The binder in this series covered a mostly helical face of a RidA family protein from Pseudomonadota, along with the loops at its edges. Charged and polar side chains made up much of that surface, with a few nonpolar ones among them.

The target sequence was: MPKEIIHSQSAPTTGFTNQNTPSPLAQAIRAGDFLYVSGQGPLNPETKEVVSEDIREQTVQVLTNLRSVLEAGGATMAQVVNMRVCLRDVADFPAFNETFREFMQGEKTTRTCTGGTPHRKGVNVEVDCVAYLG

The starting binder was a nanobody of 122 residues: EVQLLESGGGEVQPGGSLRLSCAASGSGFDTADMSWYRQAPGKQREWVSTIIYDGITVYAESVKGRFTISRDNAKNTLYLQMSSLRAEDTAVYYCARRDYPPDPKKPPRTYWGQGTLVTVKP

Folding the sequences together gives this model.
């Protein structure tokens, strides 16, 4: 049962990278009927920089990055069955949640949202997901 | 080549309304994500609103409920309907277009307009 590595230039490269340090992660892996997507932060995929400090703008960029990886793997946002959300500051939850609701346009998924420290400086939200293709 | 031209800026009183337009040239408008940004003098450019290619709209907190973003794919035009304008809305407003190539090996590209000035008089 071979896994398939998925990559899109329309989303940032995941994992920590510097000169001569390749990322240990795939953006996504397809395994049978499932697509597992690595956590996405709010990096602009063109500039490779965090889009701003604004949590709503960050949320839009994160979800857009997830969408790009999902599409490269043959999935849509409607096929996402689970998301894990990390918020640097849990006080941002209302703004994050409202933006999330607007972006998802009524599509339902399971979700865990916790406080924590995303790895990159300036990143206030990070999201991974699993999609079901079957 | 994609070019973006904003129009509709001007002076208004507090509480007034304006409608901004952004005319796009080139192909691919209907699959692009479109945004408005604004920049007040001496400040960094800030995000105002985005409309995704499939019609999803998202707004910054400072404008939610007062501004409405929309697109007309037949006319290759993005709009921003602004109402209940306040002094803090004074800025140059920029149209932004992000193209996502169908080939996932090609990176996305962002295009910017020249901006249109909105002044809300005290």
């Amino acid at each position: 049962m071979p896994k398939e590595i998925i990559h899109s230039q329309s989303a940032p490269t995941t994992g920590f990278t510097n000169q001569n340090t390749p990322s240990p992660l795939a953006q996504a892996i397809r395994a049978g009927d499932f697509l597992y997507v690595s956590g996405q932060g709010p990096l602009n995929p063109e500039t490779k920089e965090v889009v701003s400090e604004d949590i709503r703008e960050q949320t839009v960029q994160v979800l857009t990055n997830l969408r790009s990886v999902l599409e490269a793997g043959g999935a849509t946002m409607a096929q996402v069955v689970n998301m894990r959300v990390c918020l640097r500051d849990v006080a941002d939850f209302p703004a994050f949640n409202e933006t999330f609701r607007e972006f998802m346009q009524g599509e339902k998924t399971t979700r865990t949202c916790t406080g924590g420290t995303p790895h990159r400086k300036g990143v206030n939200v990070e999201v991974d997901c699993v999609a079901y293709l079957g | 080549e994609v070019q973006l031209l904003e129009s509709g800026g001007g002076e208004v009183q507090p509480g007034g309304s304006l409608r901004l337009s952004c005319a796009a040239s080139g192909s691919g408008f209907d699959t692009a994500d479109m945004s408005w940004y604004r920049q007040a003098p001496g400040k960094q450019r800030e995000w105002v609103s985005t409309i995704i290619y499939d019609g999803i709209t998202v707004y910054a907190e400072s404008v939610k409920g007062r501004f409405t973003i929309s697109r007309d794919n037949a006319k290759n035009t993005l709009y921003l309907q602004m109402s209940s304008l306040r002094a803090e809305d004074t800025a140059v407003y920029y149209c932004a277009r992000r193209d996502y190539p169908p080939d996932p090996k090609k990176p996305p590209r962002t295009y910017w307009g020249q901006g249109t000035l909105v002044t809300v008089k005290p």

Residues are numbered sequentially along each chain, with no antibody numbering scheme applied. The structures were computed rather than measured, and every verdict on binding is a prediction drawn from them.

In the starting model, the nanobody's CDR1 and CDR2 loops and part of its framework faced the target's helices, while CDR3 reached across to the loops around target S10 and E46. Each mutant was built on the best design so far, the current lead, and compared with it.

The series began with V58F in CDR2, where the binder's valine rested against target V60. The mutant was predicted to bind far more avidly than the starting design, and it became the current lead. The phenylalanine kept V60 and also reached target T99, E102 and F103, while binder I56 gave up its contact with F103. A larger nonpolar side chain probably filled space along the helices that valine had left empty.

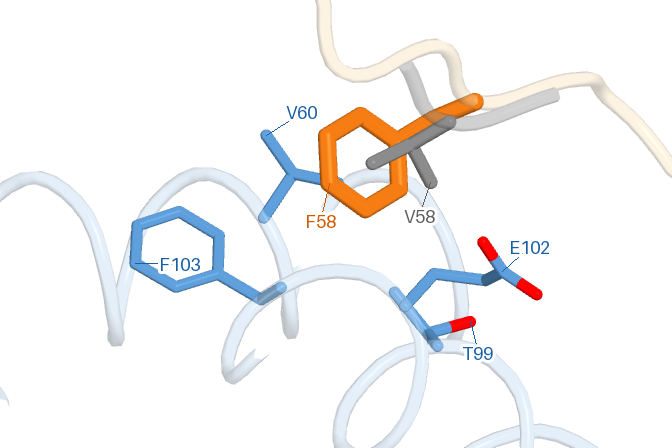
V58F beside target V60, T99, E102 and F103, with the old side chain in gray, the new one in orange and target residues in blue. The close-ups each come from a single predicted structure, whose polar contacts are dashed; the discussion ignores those that don't recur across predictions.

Next door, Y59E replaced a CDR2 tyrosine that only grazed target R56. Under this mutation, predicted affinity fell steeply. The glutamate also just grazed R56 and formed no salt bridge, so the contacts did not explain the drop. The ring may have been supporting the nanobody's own structure.

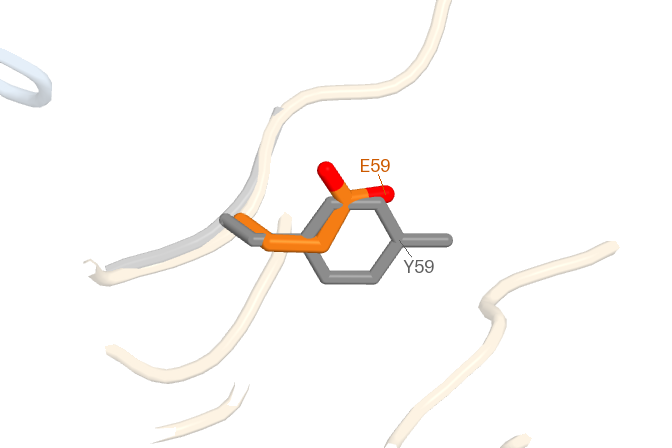
Y59E, with no target residue near enough to be drawn.

Y100A removed a CDR3 ring that lay against target S10 and T64. Introduced into the binder, it gave a lower computed affinity. Alanine made no lasting contact with the target, and binder Y37 lost its hydrogen bond to target E57. Binder R98 and P102 picked up new packing, but apparently too little to replace the broad surface of the tyrosine.

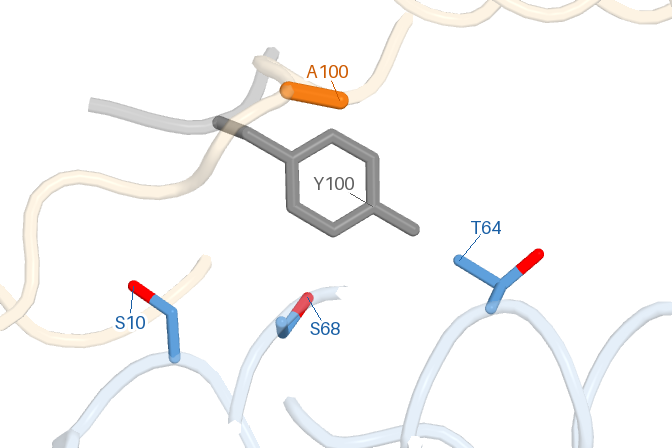
Y100A with target S10, T64 and S68.

Back in CDR2, I52L changed an isoleucine that, in the current lead, only brushed target R67 and F103. The binder bearing it was predicted to engage the target far more tightly, and the mutation was carried forward. Leucine settled against F103, although binder Y100 and P104 lost their packing on target T64 and S8, respectively. Leucine is the same size as isoleucine but branches farther from the backbone, so the gain probably came from a better fit to the aromatic ring.

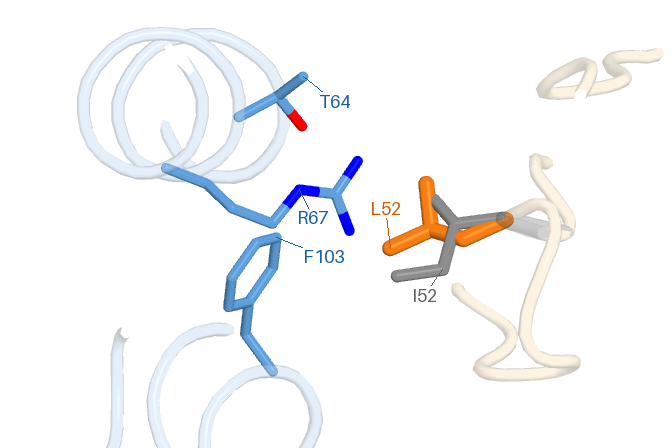
I52L with target T64, R67 and F103.

P101Y put a tyrosine in place of a CDR3 proline that had no lasting contact with the target. Relative to the current lead, it weakened the modeled association. The new ring only skimmed target E71, while binder Y100 moved toward target R67 and E71, and both Y100 and binder P108 came away from target S10. The proline may have helped shape the loop so that its neighbors met S10.

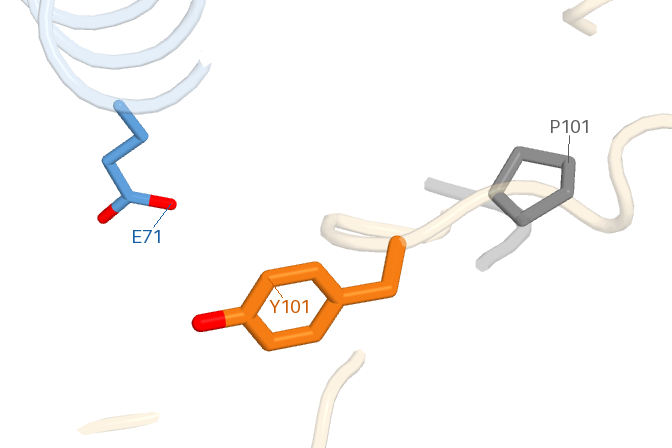
P101Y near target E71, with the old binder laid onto the new pose.

I56T swapped a CDR2 isoleucine, which leaned on target Q105, for a smaller and more polar residue. This mutant was expected to bind less avidly than the current lead. Threonine still touched Q105, and binder Y100 even regained target T64, so the contacts offered no clear cause. The loss of some nonpolar surface was one possibility.

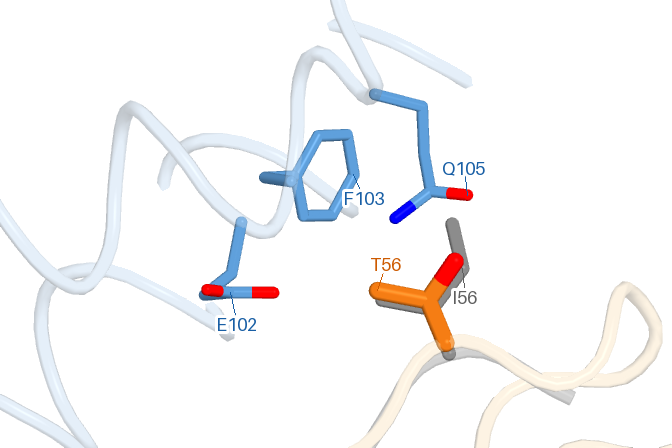
I56T with target E102, F103 and Q105.

F58L revisited the binder phenylalanine that sat against target V60, T99, E102 and F103. Under this mutation, predicted affinity held roughly steady, and the lead kept F58. Leucine lost T99 but retained the rest, while binder W47 and I56 gained packing on target V60 and F103, respectively. An aromatic ring seemed optional here, provided the side chain was nonpolar and reached far enough.

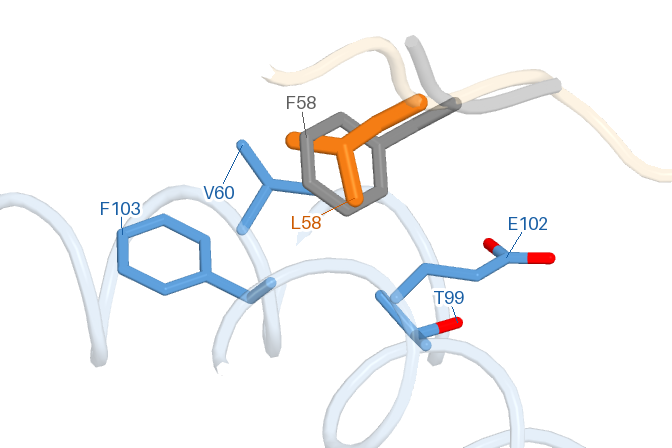
F58L with target V60, T99, E102 and F103.

In CDR3, K105S shortened a lysine that made only glancing contact with target Q9. Introduced into the binder, it left the computed affinity about the same and was not kept. Serine met Q9 just as lightly, suggesting that neither the length nor the charge of the lysine contributed much.

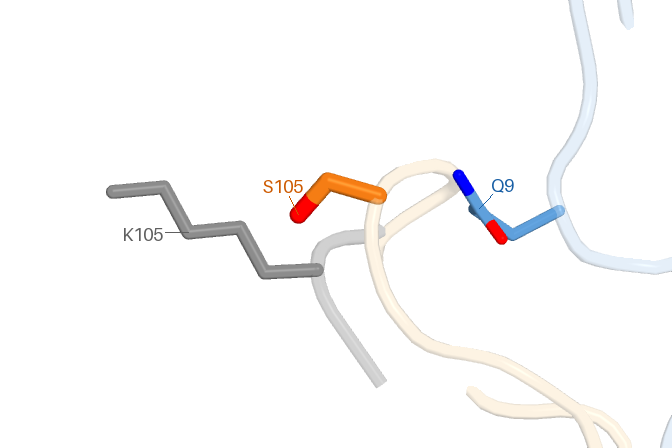
K105S beside target Q9.

R109K exchanged one positive residue for another at a CDR3 position on the fringe of target E46. The binder bearing it was predicted to engage the target about as tightly as the current lead, which stayed in place. Lysine also remained at the margin. Neither side chain formed a salt bridge with E46, which probably made the choice between them unimportant.

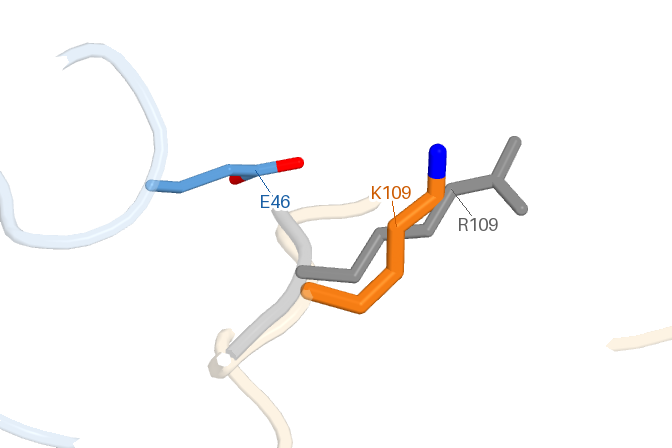
R109K beside target E46.

D54W placed a tryptophan in CDR2, where the aspartate had made no consistent contact with the target. Relative to the current lead, it greatly weakened the modeled association. The tryptophan lay against target R67, and binder Y53 lost its own contact with that arginine. The bulky ring may have displaced a better partner, and removing a negative charge near R67 may have added to the cost.

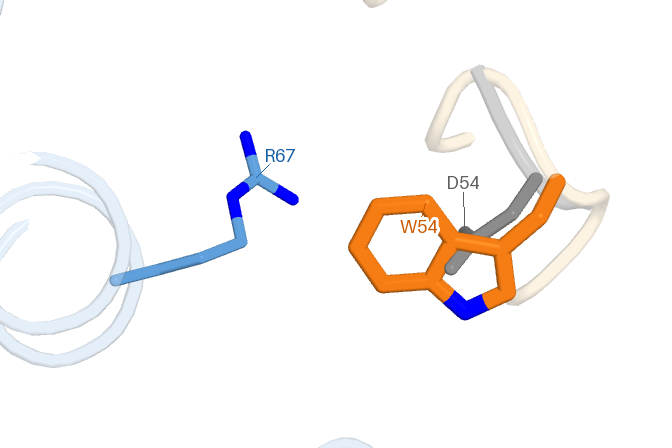
D54W beside target R67.

T110G removed the side chain of a CDR3 threonine that hydrogen-bonded to target E46 through both its backbone and its hydroxyl. The mutant was predicted to bind far less avidly than the current lead. It could not be placed reliably on the target, so its contacts were unknown. Glycine gives a backbone much more freedom, and it may have loosened the end of the loop that met E46.

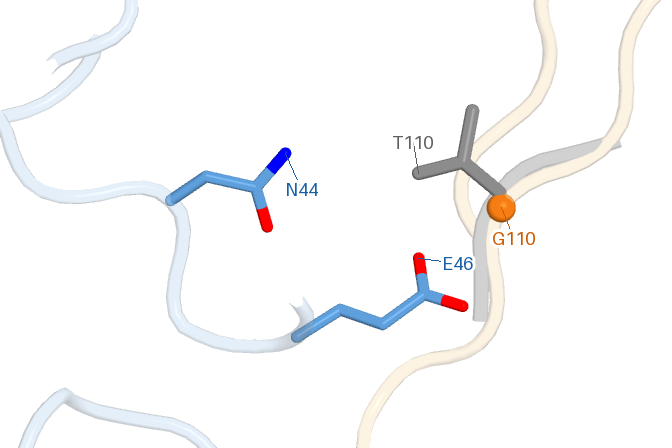
T110G laid onto the earlier design's pose, with target N44 and E46.

In CDR1, D33N turned an aspartate that formed a salt bridge with target R67 into its neutral amide. Under this mutation, predicted affinity dropped sharply, and the model gave no trustworthy arrangement of the complex. Because asparagine is close to aspartate in size and shape, the missing negative charge opposite R67 was the likeliest cause.

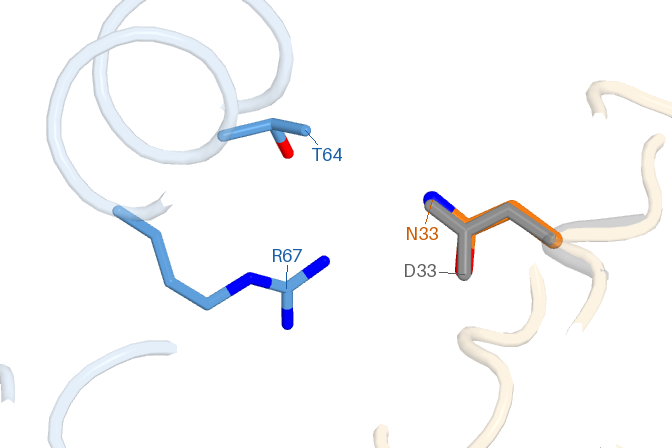
D33N laid onto the earlier design's pose, with target T64 and R67.

F58Y added a hydroxyl to the binder ring lying against target V60, T99, E102 and F103. Introduced into the binder, it gave a far lower computed affinity. No dependable pose emerged, leaving the reason to inference. In a snug, largely nonpolar site, the hydroxyl may have lacked room, or had to shed water without finding a hydrogen-bond partner.

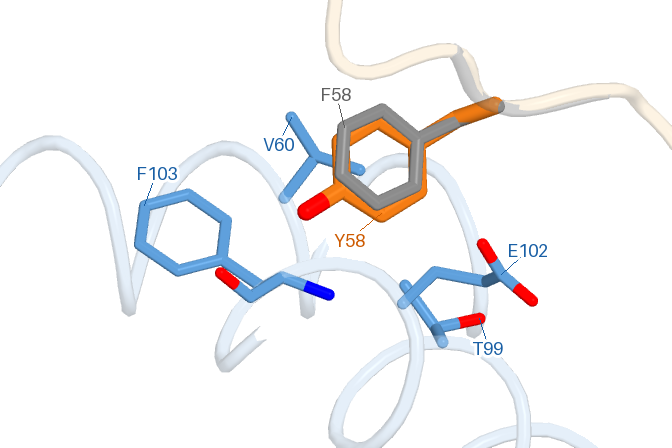
F58Y laid onto the earlier design's pose, with target V60, T99, E102 and F103.

F58K offered the same target patch a flexible, positively charged chain in place of the ring. The binder bearing it was predicted to engage the target far less tightly than the current lead, and its position on the target was uncertain. Although target E102 was a potential charge partner, burying a lysine beside V60 and F103 probably cost more than any such pairing could return.

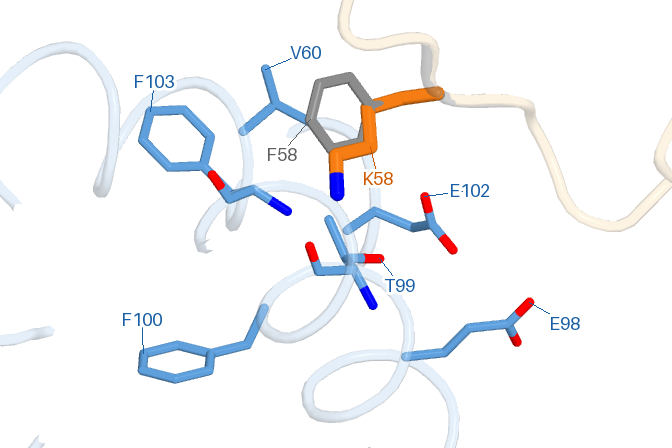
F58K laid onto the earlier design's pose, with target V60, E98, T99, F100, E102 and F103.

P108A replaced a CDR3 proline that nestled against target S10 and P45. Relative to the current lead, it strengthened the modeled association, and it joined V58F and I52L in the lead. Alanine lost P45 but stayed against S10 and made a backbone hydrogen bond to it. Binder K106 gained a backbone hydrogen bond to S10 as well, while binder P104 and P107 came to rest on target A72 and Q9, respectively. Unlike proline, alanine has a backbone NH to donate and no ring restricting its angles, and either feature could have helped the loop settle against the target.

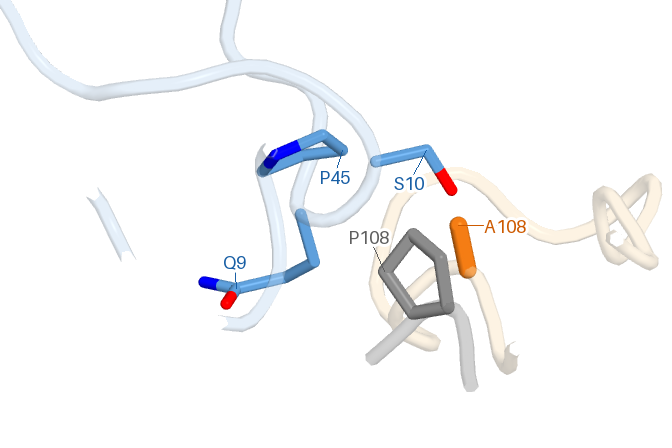
P108A with target Q9, S10 and P45.

F58L was then tried on this new lead, where the phenylalanine still touched target V60, T99, E102 and F103. The mutant was expected to bind about as avidly as the current lead, and F58 stayed. As before, leucine held everything but T99, and binder W47 gained contact with V60. The change in CDR3 appeared to have little bearing on what this site accepted.

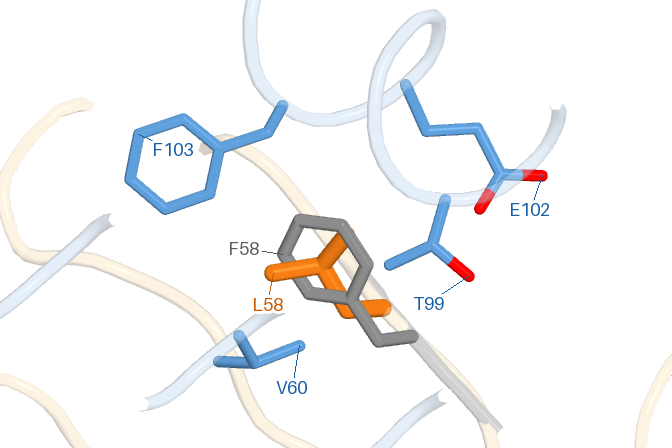
F58L in the P108A background, with target V60, T99, E102 and F103.

F58K was also repeated on this lead, replacing the same ring on the same patch. Under this mutation, predicted affinity again fell a long way, and no convincing pose was found. The added hydrogen bonds in CDR3 apparently could not make up for a charge placed at a nonpolar contact.

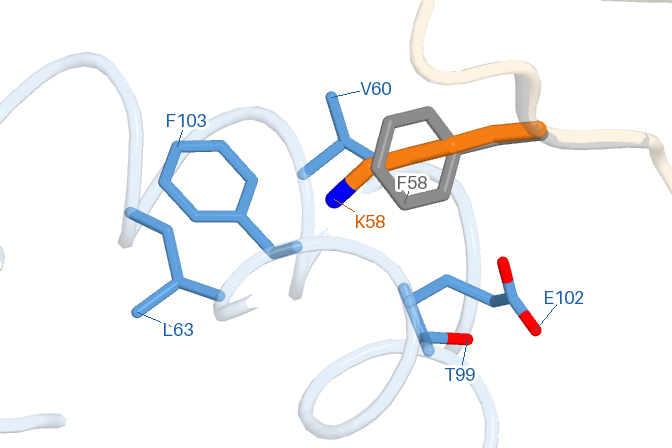
F58K laid onto the earlier design's pose, with target V60, L63, T99, E102 and F103.

T110A returned to the binder threonine whose backbone and hydroxyl both bonded to target E46. Introduced into the binder, it left the computed affinity essentially unchanged and was not adopted. Alanine kept the backbone hydrogen bond, while the side-chain bond disappeared, as did the one between binder R98 and target Q61. Set beside T110G, this suggested that the hydroxyl was dispensable and that even a methyl group could keep the backbone in a suitable shape.

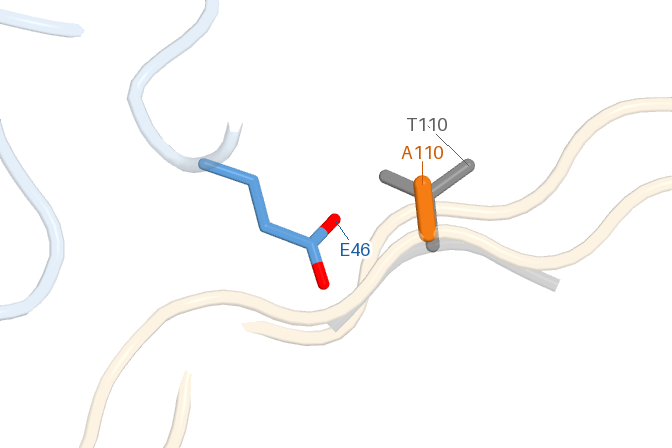
T110A beside target E46.

The best design overall carried I52L, V58F and P108A, and it was predicted to bind far better than the start, with a confidently modeled interface.

Its sequence was: EVQLLESGGGEVQPGGSLRLSCAASGSGFDTADMSWYRQAPGKQREWVSTILYDGITFYAESVKGRFTISRDNAKNTLYLQMSSLRAEDTAVYYCARRDYPPDPKKPARTYWGQGTLVTVKP

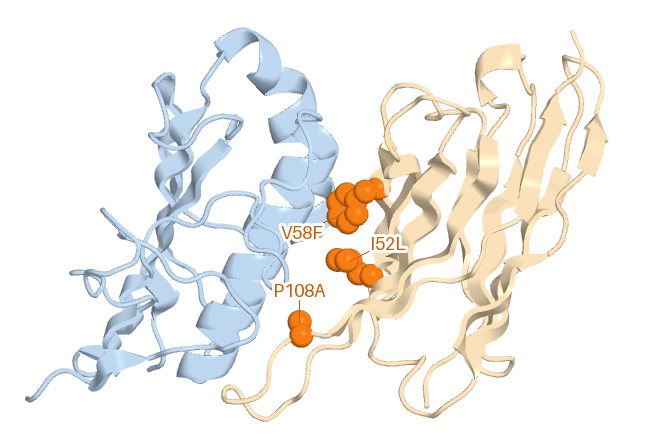
The whole final complex, with the target in pale blue, the binder in pale orange and the side chains that differ from the start as orange spheres.

Taken together, the predictions favored a binder that covered target V60 and F103 with well-fitted nonpolar side chains from CDR2. Binder position 58 did best with phenylalanine or leucine, and far worse with valine, tyrosine or lysine. Leucine was preferred to isoleucine at 52, and isoleucine to threonine at 56. Beside that patch, the models favored a negatively charged D33 on the binder facing target R67, with binder Y53 lying against the same arginine.

In CDR3, the predictions favored tyrosine at 100, proline at 101 and a backbone able to hydrogen-bond to target S10 and E46, which meant alanine at 108 and threonine or alanine at 110. Binder positions 105 and 109 tolerated the substitutions tried. The changes to avoid were a polar or charged group at 58, a neutral amide at 33, tryptophan at 54, glutamate at 59 and glycine at 110.